Q: How does a binder grip a helical surface where leucine, methionine and phenylalanine lie among many charged side chains? That is the problem at this site on an OmpH family outer membrane protein from Methylophilaceae.

The target is: MDWLAKRRRRITLKKWLTLTMLLGSCLLCAQAYAATKIGYIQLVKIMQSPQADESGKLLLKEFSGRQAALEKLKKEIDAKEAALTKESAKLAKADFDKRTEALNNQKVDYNRKQRELAEDFELRKEQERNKLQDRVNKAVESIAKAEGYDLVLYGTAAYVGKKGVDITDKALKALPK

The starting minibinder, 67 residues long, is: GMSEEEKKARREELEAELVELIKYMIGQPGPGNDPADTPAMAAAYAAFQAEKFPELQAIIRQILAEQ

Predicted structure:
């Protein structure tokens, strides 16, 4: 009887100790199994932001005038070419050659300016994309720090089946000016 | 023809269309920050630019013609 009672007390104490260790272990394991927190940014919505609008308007303003100047130059070249063709049989050879050379020089200048405009537009477009990306990165960094996101993906198509994964509206509100 | 109010409204419509097209071009994957673009990526960017930039120019021509 006495050895059974002592054995029961030791077993009860061991059960308490094992239970507390199991509870502590479960709590540590629960913390170790905390899920990776993933965020998602809908790029299409970012491109609807006021900041994207400002980039679009800025590029339009920068390039409208240059395109207009090219259109004017093209019209001048076309008009001179048409006039030269129409008048060619009546012109002295020296006058024809002089006007042809001037026209060819204008065509070369036009082609160069058209290539330069296209190249400059591509460069400026990439600069504005980088500026917008930097603004999004800053907003995302702030959100990730505050809310514990481990990874944030940018995309145009994804199934988002869980609330809190899509942080696009939050990022839009946090975009720097 | 068109009244001054109608011309202004039409220009604003075309400019908004231009802004949306420019934003679309900004949002597309491009050469970006990755200088290691493959020849295939470079060709795709060139094809996209060859398609969309003339559309931009055409809208600008239309604005100029309607002034």
């Amino acid at each position: 009887m006495d050895w059974l009672a002592k054995r029961r007390r030791r077993i009860t104490l061991k059960k308490w100790l094992t239970l507390t260790m199991l509870l502590g272990s479960c709590l540590l394991c629960a913390q170790a199994y905390a899920a990776t927190k993933i965020g998602y940014i809908q790029l299409v919505k970012i491109m609807q932001s006021p900041q994207a609008d400002e980039s679009g308007k800025l590029l339009l303003k920068e390039f409208s005038g240059r395109q207009a100047a090219l259109e004017k130059l093209k019209k001048e070249i076309d008009a001179k070419e048409a006039a030269l063709t129409k008048e060619s049989a009546k012109l002295a050879k020296a006058d024809f050659d002089k006007r042809t050379e001037a026209l060819n020089n204008q065509k070369v200048d036009y082609n160069r300016k058209q290539r330069e405009l296209a190249e400059d537009f591509e460069l400026r477009k990439e600069q504005e994309r980088n500026k917008l990306q930097d603004r999004v990165n800053k907003a995302v960094e702030s959100i990730a720090k505050a809310e514990g996101y481990d990874l944030v993906l940018y995309g145009t198509a994804a199934y988002v089946g869980k609330k809190g994964v899509d942080i696009t509206d939050k990022a839009l509100k946090a975009l720097p000016k | 023809g068109m009244s001054e109010e109608e011309k202004k409204a039409r220009r604003e419509e075309l400019e908004a269309e231009l802004v949306e097209l420019i934003k679309y071009m900004i949002g597309q994957p491009g050469p970006g920050n990755d200088p290691a673009d493959t020849p295939a990526m470079a060709a795709a960017y060139a094809a996209f630019q060859a398609e969309k930039f003339p559309e931009l120019q055409a809208i600008i021509r239309q604005i100029l013609a309607e002034q």

A: It has to cover the nonpolar patches while accommodating the charges, and this binder approaches them with two helices. All structures and binding effects here are model predictions, and experiments might show something different.

Q: What does I22Q do in the first round?

A: It is predicted to bind much more weakly. Binder Ile22, on the first helix, rests against target Gly56, Leu59, Leu60 and Phe121. With glutamine there is no reliable pose, probably because a polar amide suits this greasy patch poorly.

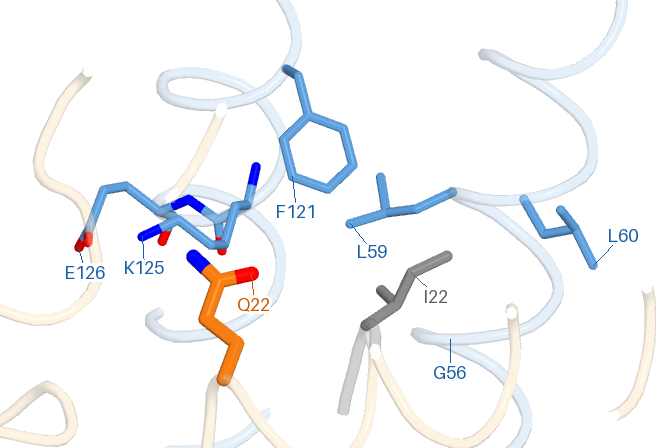
I22Q laid onto the parent's pose, with the old side chain gray, the new one orange, and target residues including Leu59, Leu60 and Phe121 blue. The close-ups each come from a single predicted structure, whose polar contacts are dashed; the text counts only contacts that most of the models share.

Q: And K23M, next door?

A: Predicted binding is far weaker. Binder Lys23 forms a salt bridge with target Asp53, hydrogen-bonds to the backbone of target Met47 and lies against target Ala52. Methionine can make neither polar interaction, which may explain why the variant has no convincing placement.

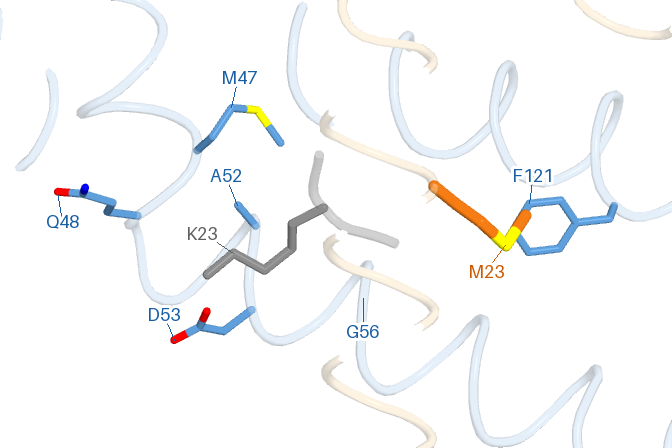
K23M overlaid on the parent's pose, near target Met47, Ala52 and Asp53.

Q: What about a polar residue there, K23N?

A: It too is predicted to bind much more weakly, and its pose is uncertain. Asparagine can donate hydrogen bonds, but it lacks lysine's charge and probably its reach.

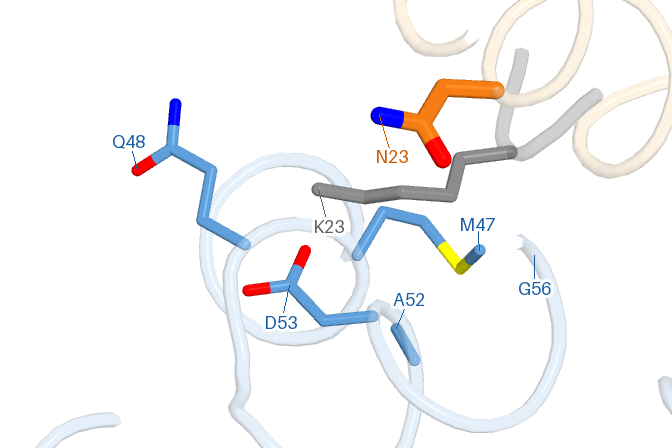
K23N laid onto the parent's pose, beside target Met47 and Asp53.

Q: How does I22A fare?

A: Modelled binding is far weaker, with no dependable pose. Alanine is nonpolar but small. Taken with glutamine, this suggests that the target patch needs both hydrophobicity and bulk.

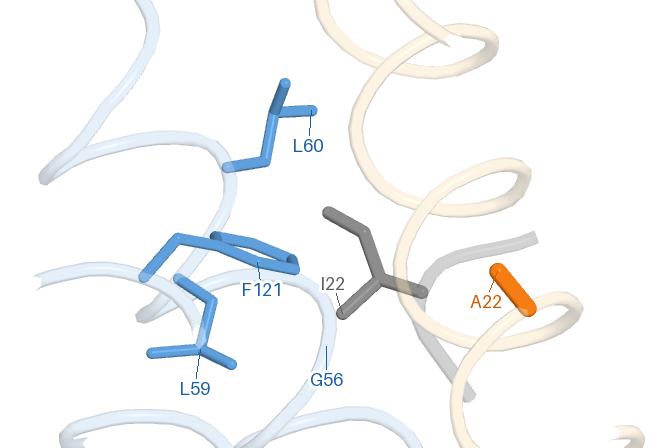
I22A overlaid on the parent's pose, with target Gly56, Leu59, Leu60 and Phe121.

Q: And K23W?

A: It is expected to bind much more weakly, and cannot be placed reliably. Tryptophan is bulky and, like methionine and asparagine, cannot form a salt bridge with target Asp53, so lost charge is a plausible common cause. The starting design remains the parent.

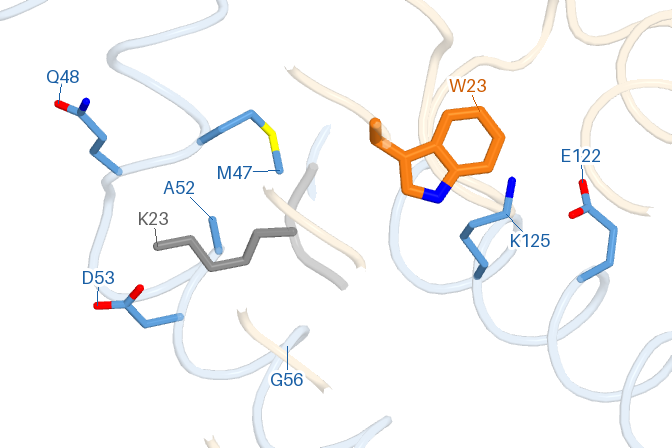
K23W laid onto the parent's pose, near target Met47, Asp53 and Lys125.

Q: What happens with I26M?

A: This variant is predicted to bind more tightly and becomes the parent. Binder Ile26, late in the first helix, touches target Met47, Ser55, Leu59, Lys125 and Arg129. Methionine keeps the Met47, Ser55 and Lys125 contacts, leaves Leu59, and engages Arg129 through a backbone hydrogen bond.

Elsewhere, binder Tyr45 gains packing and a hydrogen bond with target Glu126, binder Met25 shifts from target Phe121 to Lys125, and binder Ile22 loses target Gly56. A flexible, unbranched side chain may let the helices settle better.

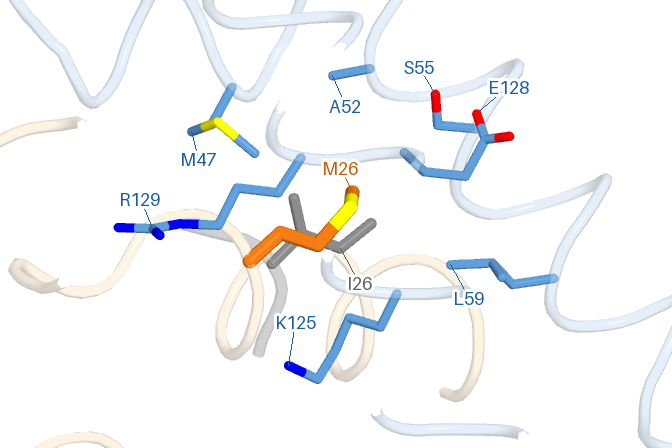
I26M among target Met47, Ser55, Leu59, Lys125 and Arg129.

Q: What does G30K do in the loop?

A: Predicted binding is tighter, and the substitution is carried forward with I26M. Binder Gly30 only grazes target Arg129, whereas lysine lies against target Glu126. The opposite charges plausibly help, though no salt bridge appears.

Binder Tyr45 gains packing and a hydrogen bond with target Glu122 while giving up packing against target Glu126 and Arg129. Binder Met25 regains target Phe121, and binder Gln28 loses its backbone hydrogen bond with target Arg129.

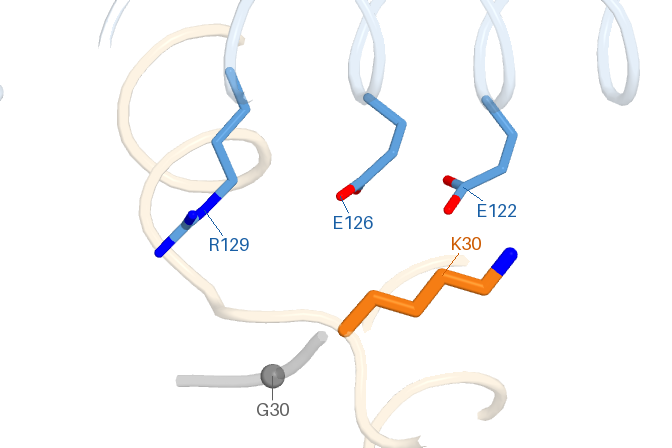
G30K with target Glu122, Glu126 and Arg129.

Q: And I60T, on the second helix?

A: Predicted binding is about the same, so the parent stays. Binder Ile60 contacts target Ser64 and Gln67, and threonine keeps only Gln67. Binder Phe53 and Leu56 pick up target Phe63, perhaps compensating.

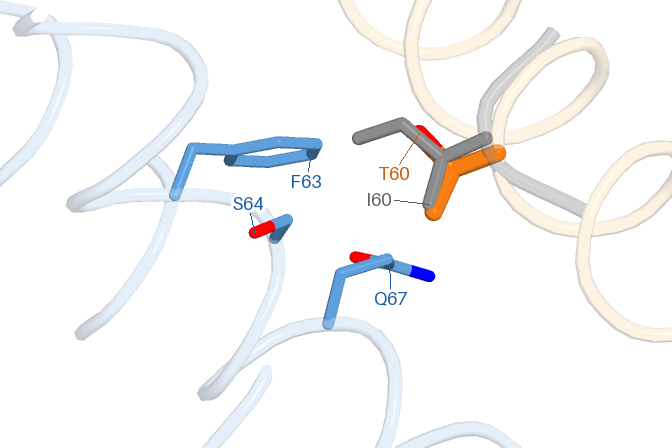
I60T beside target Phe63, Ser64 and Gln67.

Q: What comes of L18G?

A: It is predicted to bind more tightly, and joins the parent. Binder Leu18, in the first helix, sits against target Leu60, which glycine scarcely reaches. Binder Ile60 and Ile63 now contact that leucine instead. Glycine usually destabilizes helices, but removing the side chain may give the second helix room to approach.

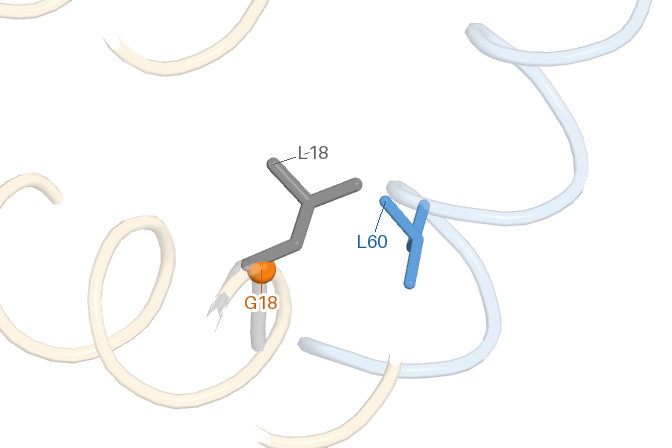
L18G beside target Leu60.

Q: How about Q57L?

A: Modelled binding is essentially unchanged, and the substitution is not kept. Binder Gln57 touches and hydrogen-bonds to target Gln67, while leucine only brushes target Gln67 and Leu117. Binder Lys23 also loses its packing against target Met47. The glutamine's hydrogen bond appears dispensable.

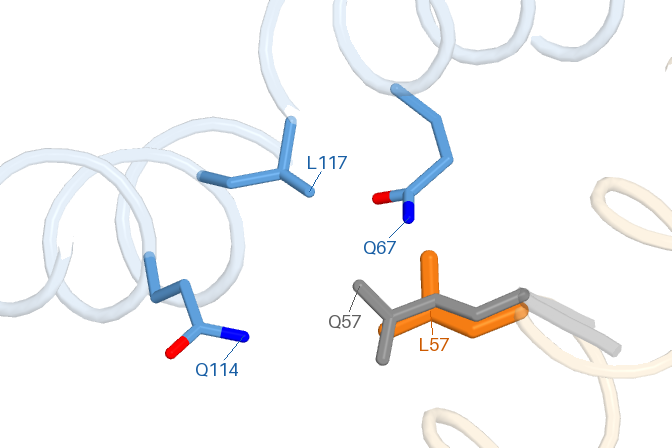
Q57L with target Gln67, Gln114 and Leu117.

Q: What does the round with A16P show?

A: The variant is predicted to bind far more weakly, with no trustworthy pose, and is set aside. Binder Ala16 has no persistent target contact, so lost contacts do not explain this. Proline lacks the backbone amide hydrogen that a helix uses, and probably distorts the first helix.

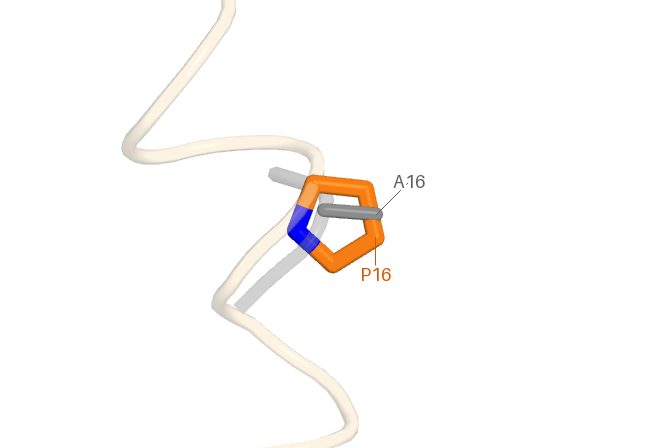
A16P, with no target residue close enough to be drawn.

Q: And R61N?

A: It is expected to bind about as tightly as the parent, which stays. Binder Arg61, on the second helix, forms a salt bridge with target Glu71. Asparagine loses the bridge but still touches that glutamate and hydrogen-bonds to target Gln67, possibly an even trade.

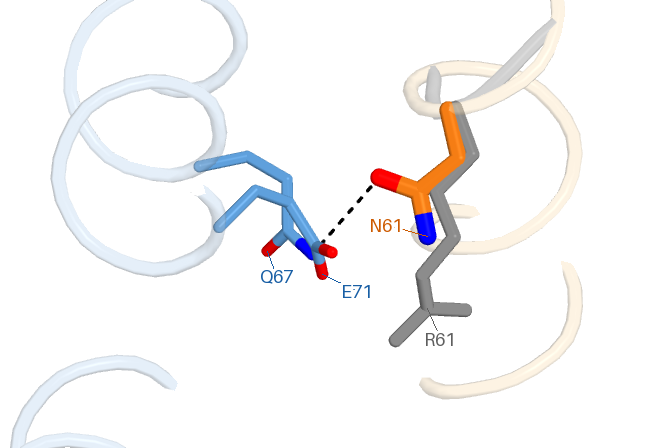
R61N with target Gln67 and Glu71.

Q: What about E51A?

A: Predicted binding holds level, and the parent is retained. Neither glutamate nor alanine at this second-helix position makes lasting contact with the target, which fits the outcome.

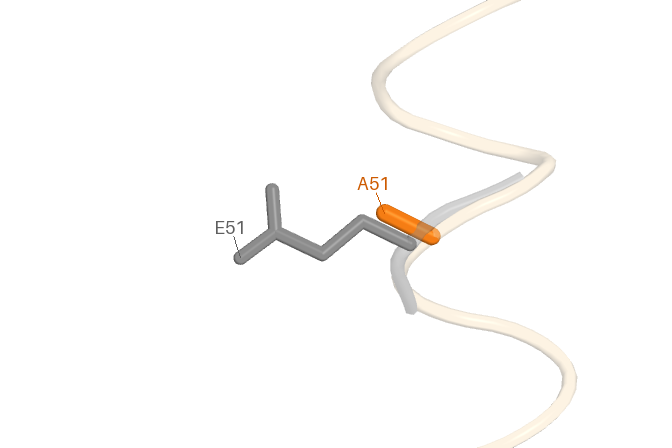
E51A, with no target residue near enough to be shown.

Q: How does R61S compare?

A: It roughly matches the parent in predicted binding and is not adopted. Serine replaces the salt bridge with hydrogen bonds to target Gln67 and Glu71, while the bond from binder Gln57 to target Gln67 becomes a backbone one. As with asparagine, a neutral polar residue seems sufficient.

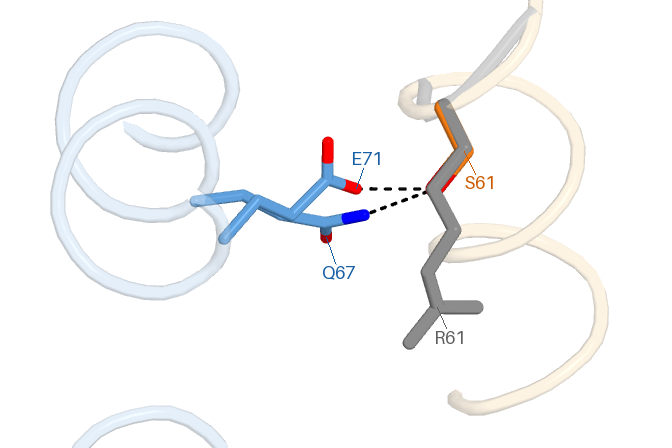
R61S beside target Gln67 and Glu71.

Q: And Q49K?

A: Computed binding is much weaker, with no reliable placement, so the parent stands. Binder Gln49, on the second helix, only skims target Glu122. Lysine might seem a natural partner for that glutamate, and the contacts do not explain the result.

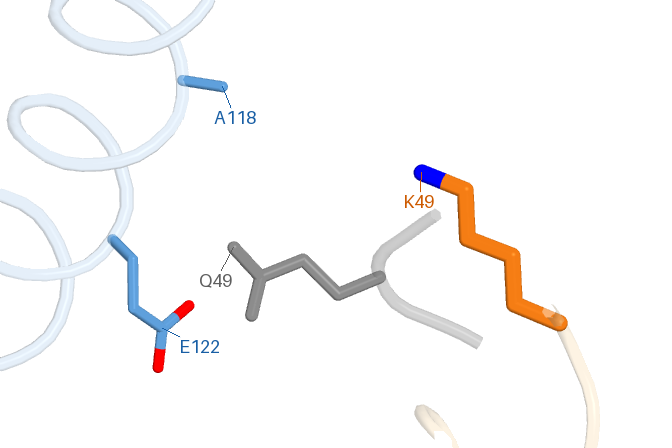
Q49K overlaid on the parent's pose, near target Ala118 and Glu122.

Q: What does M26E do?

A: It is predicted to bind far more weakly, with an uncertain pose, and is dropped. In the parent, binder Met26 nestles against target Met47, Ser55, Lys125 and Glu128. Glutamate probably pays to bury its charge where isoleucine and methionine both fit, and target Glu128 may repel it.

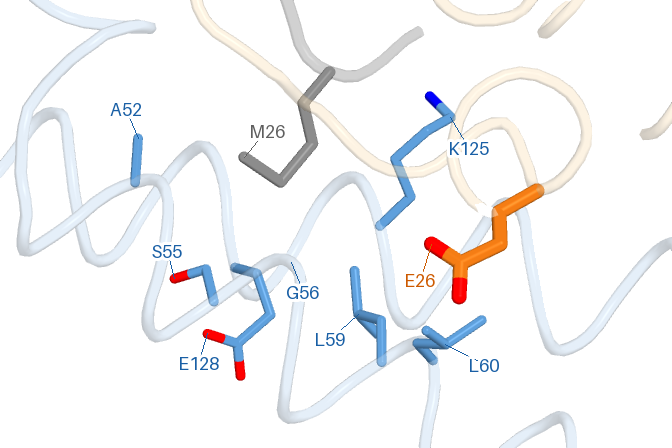
M26E laid onto the parent's pose, near target Ser55, Leu59, Lys125 and Glu128.

Q: Which design comes out best overall?

A: The one carrying L18G/I26M/G30K, which is predicted to bind much more tightly than the start and has a confidently modelled interface.

Its sequence is: GMSEEEKKARREELEAEGVELIKYMMGQPKPGNDPADTPAMAAAYAAFQAEKFPELQAIIRQILAEQ

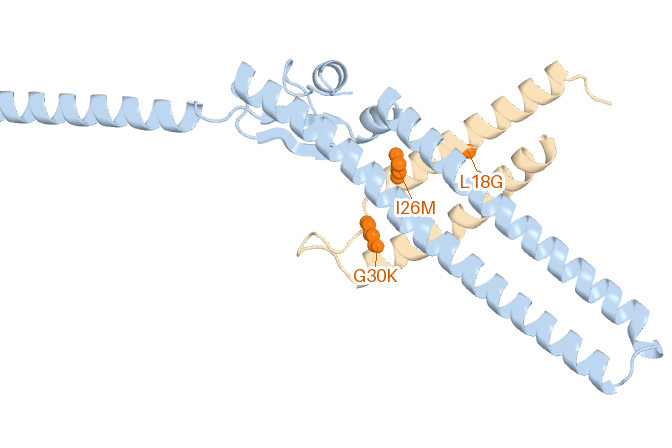
The whole final complex, with the target pale blue, the binder pale orange and the L18G/I26M/G30K substitutions as orange spheres.

Q: So what does this target want from a binder?

A: On the binder's first helix, the predictions favor a substantial hydrophobic residue, Ile22, against target Leu59, Leu60 and Phe121, and a long, positive one, Lys23, at target Asp53 and the Met47 backbone. They prefer flexible, nonpolar methionine at binder position 26, lysine at loop position 30 near target Glu126, and glycine over leucine at binder position 18.

On the second helix, binder Phe53 and Leu56 cover target Phe121, and binder Tyr45 hydrogen-bonds to target Glu122, Lys125 and Glu126, though no substitution tests these three binder residues. Binder positions 51, 57, 60 and 61 tolerate the changes tried without gaining from them.

In the binder, the predictions argue against a small or polar residue at 22, loss of lysine at 23, negative charge at 26, lysine at 49, and proline within the first helix at 16.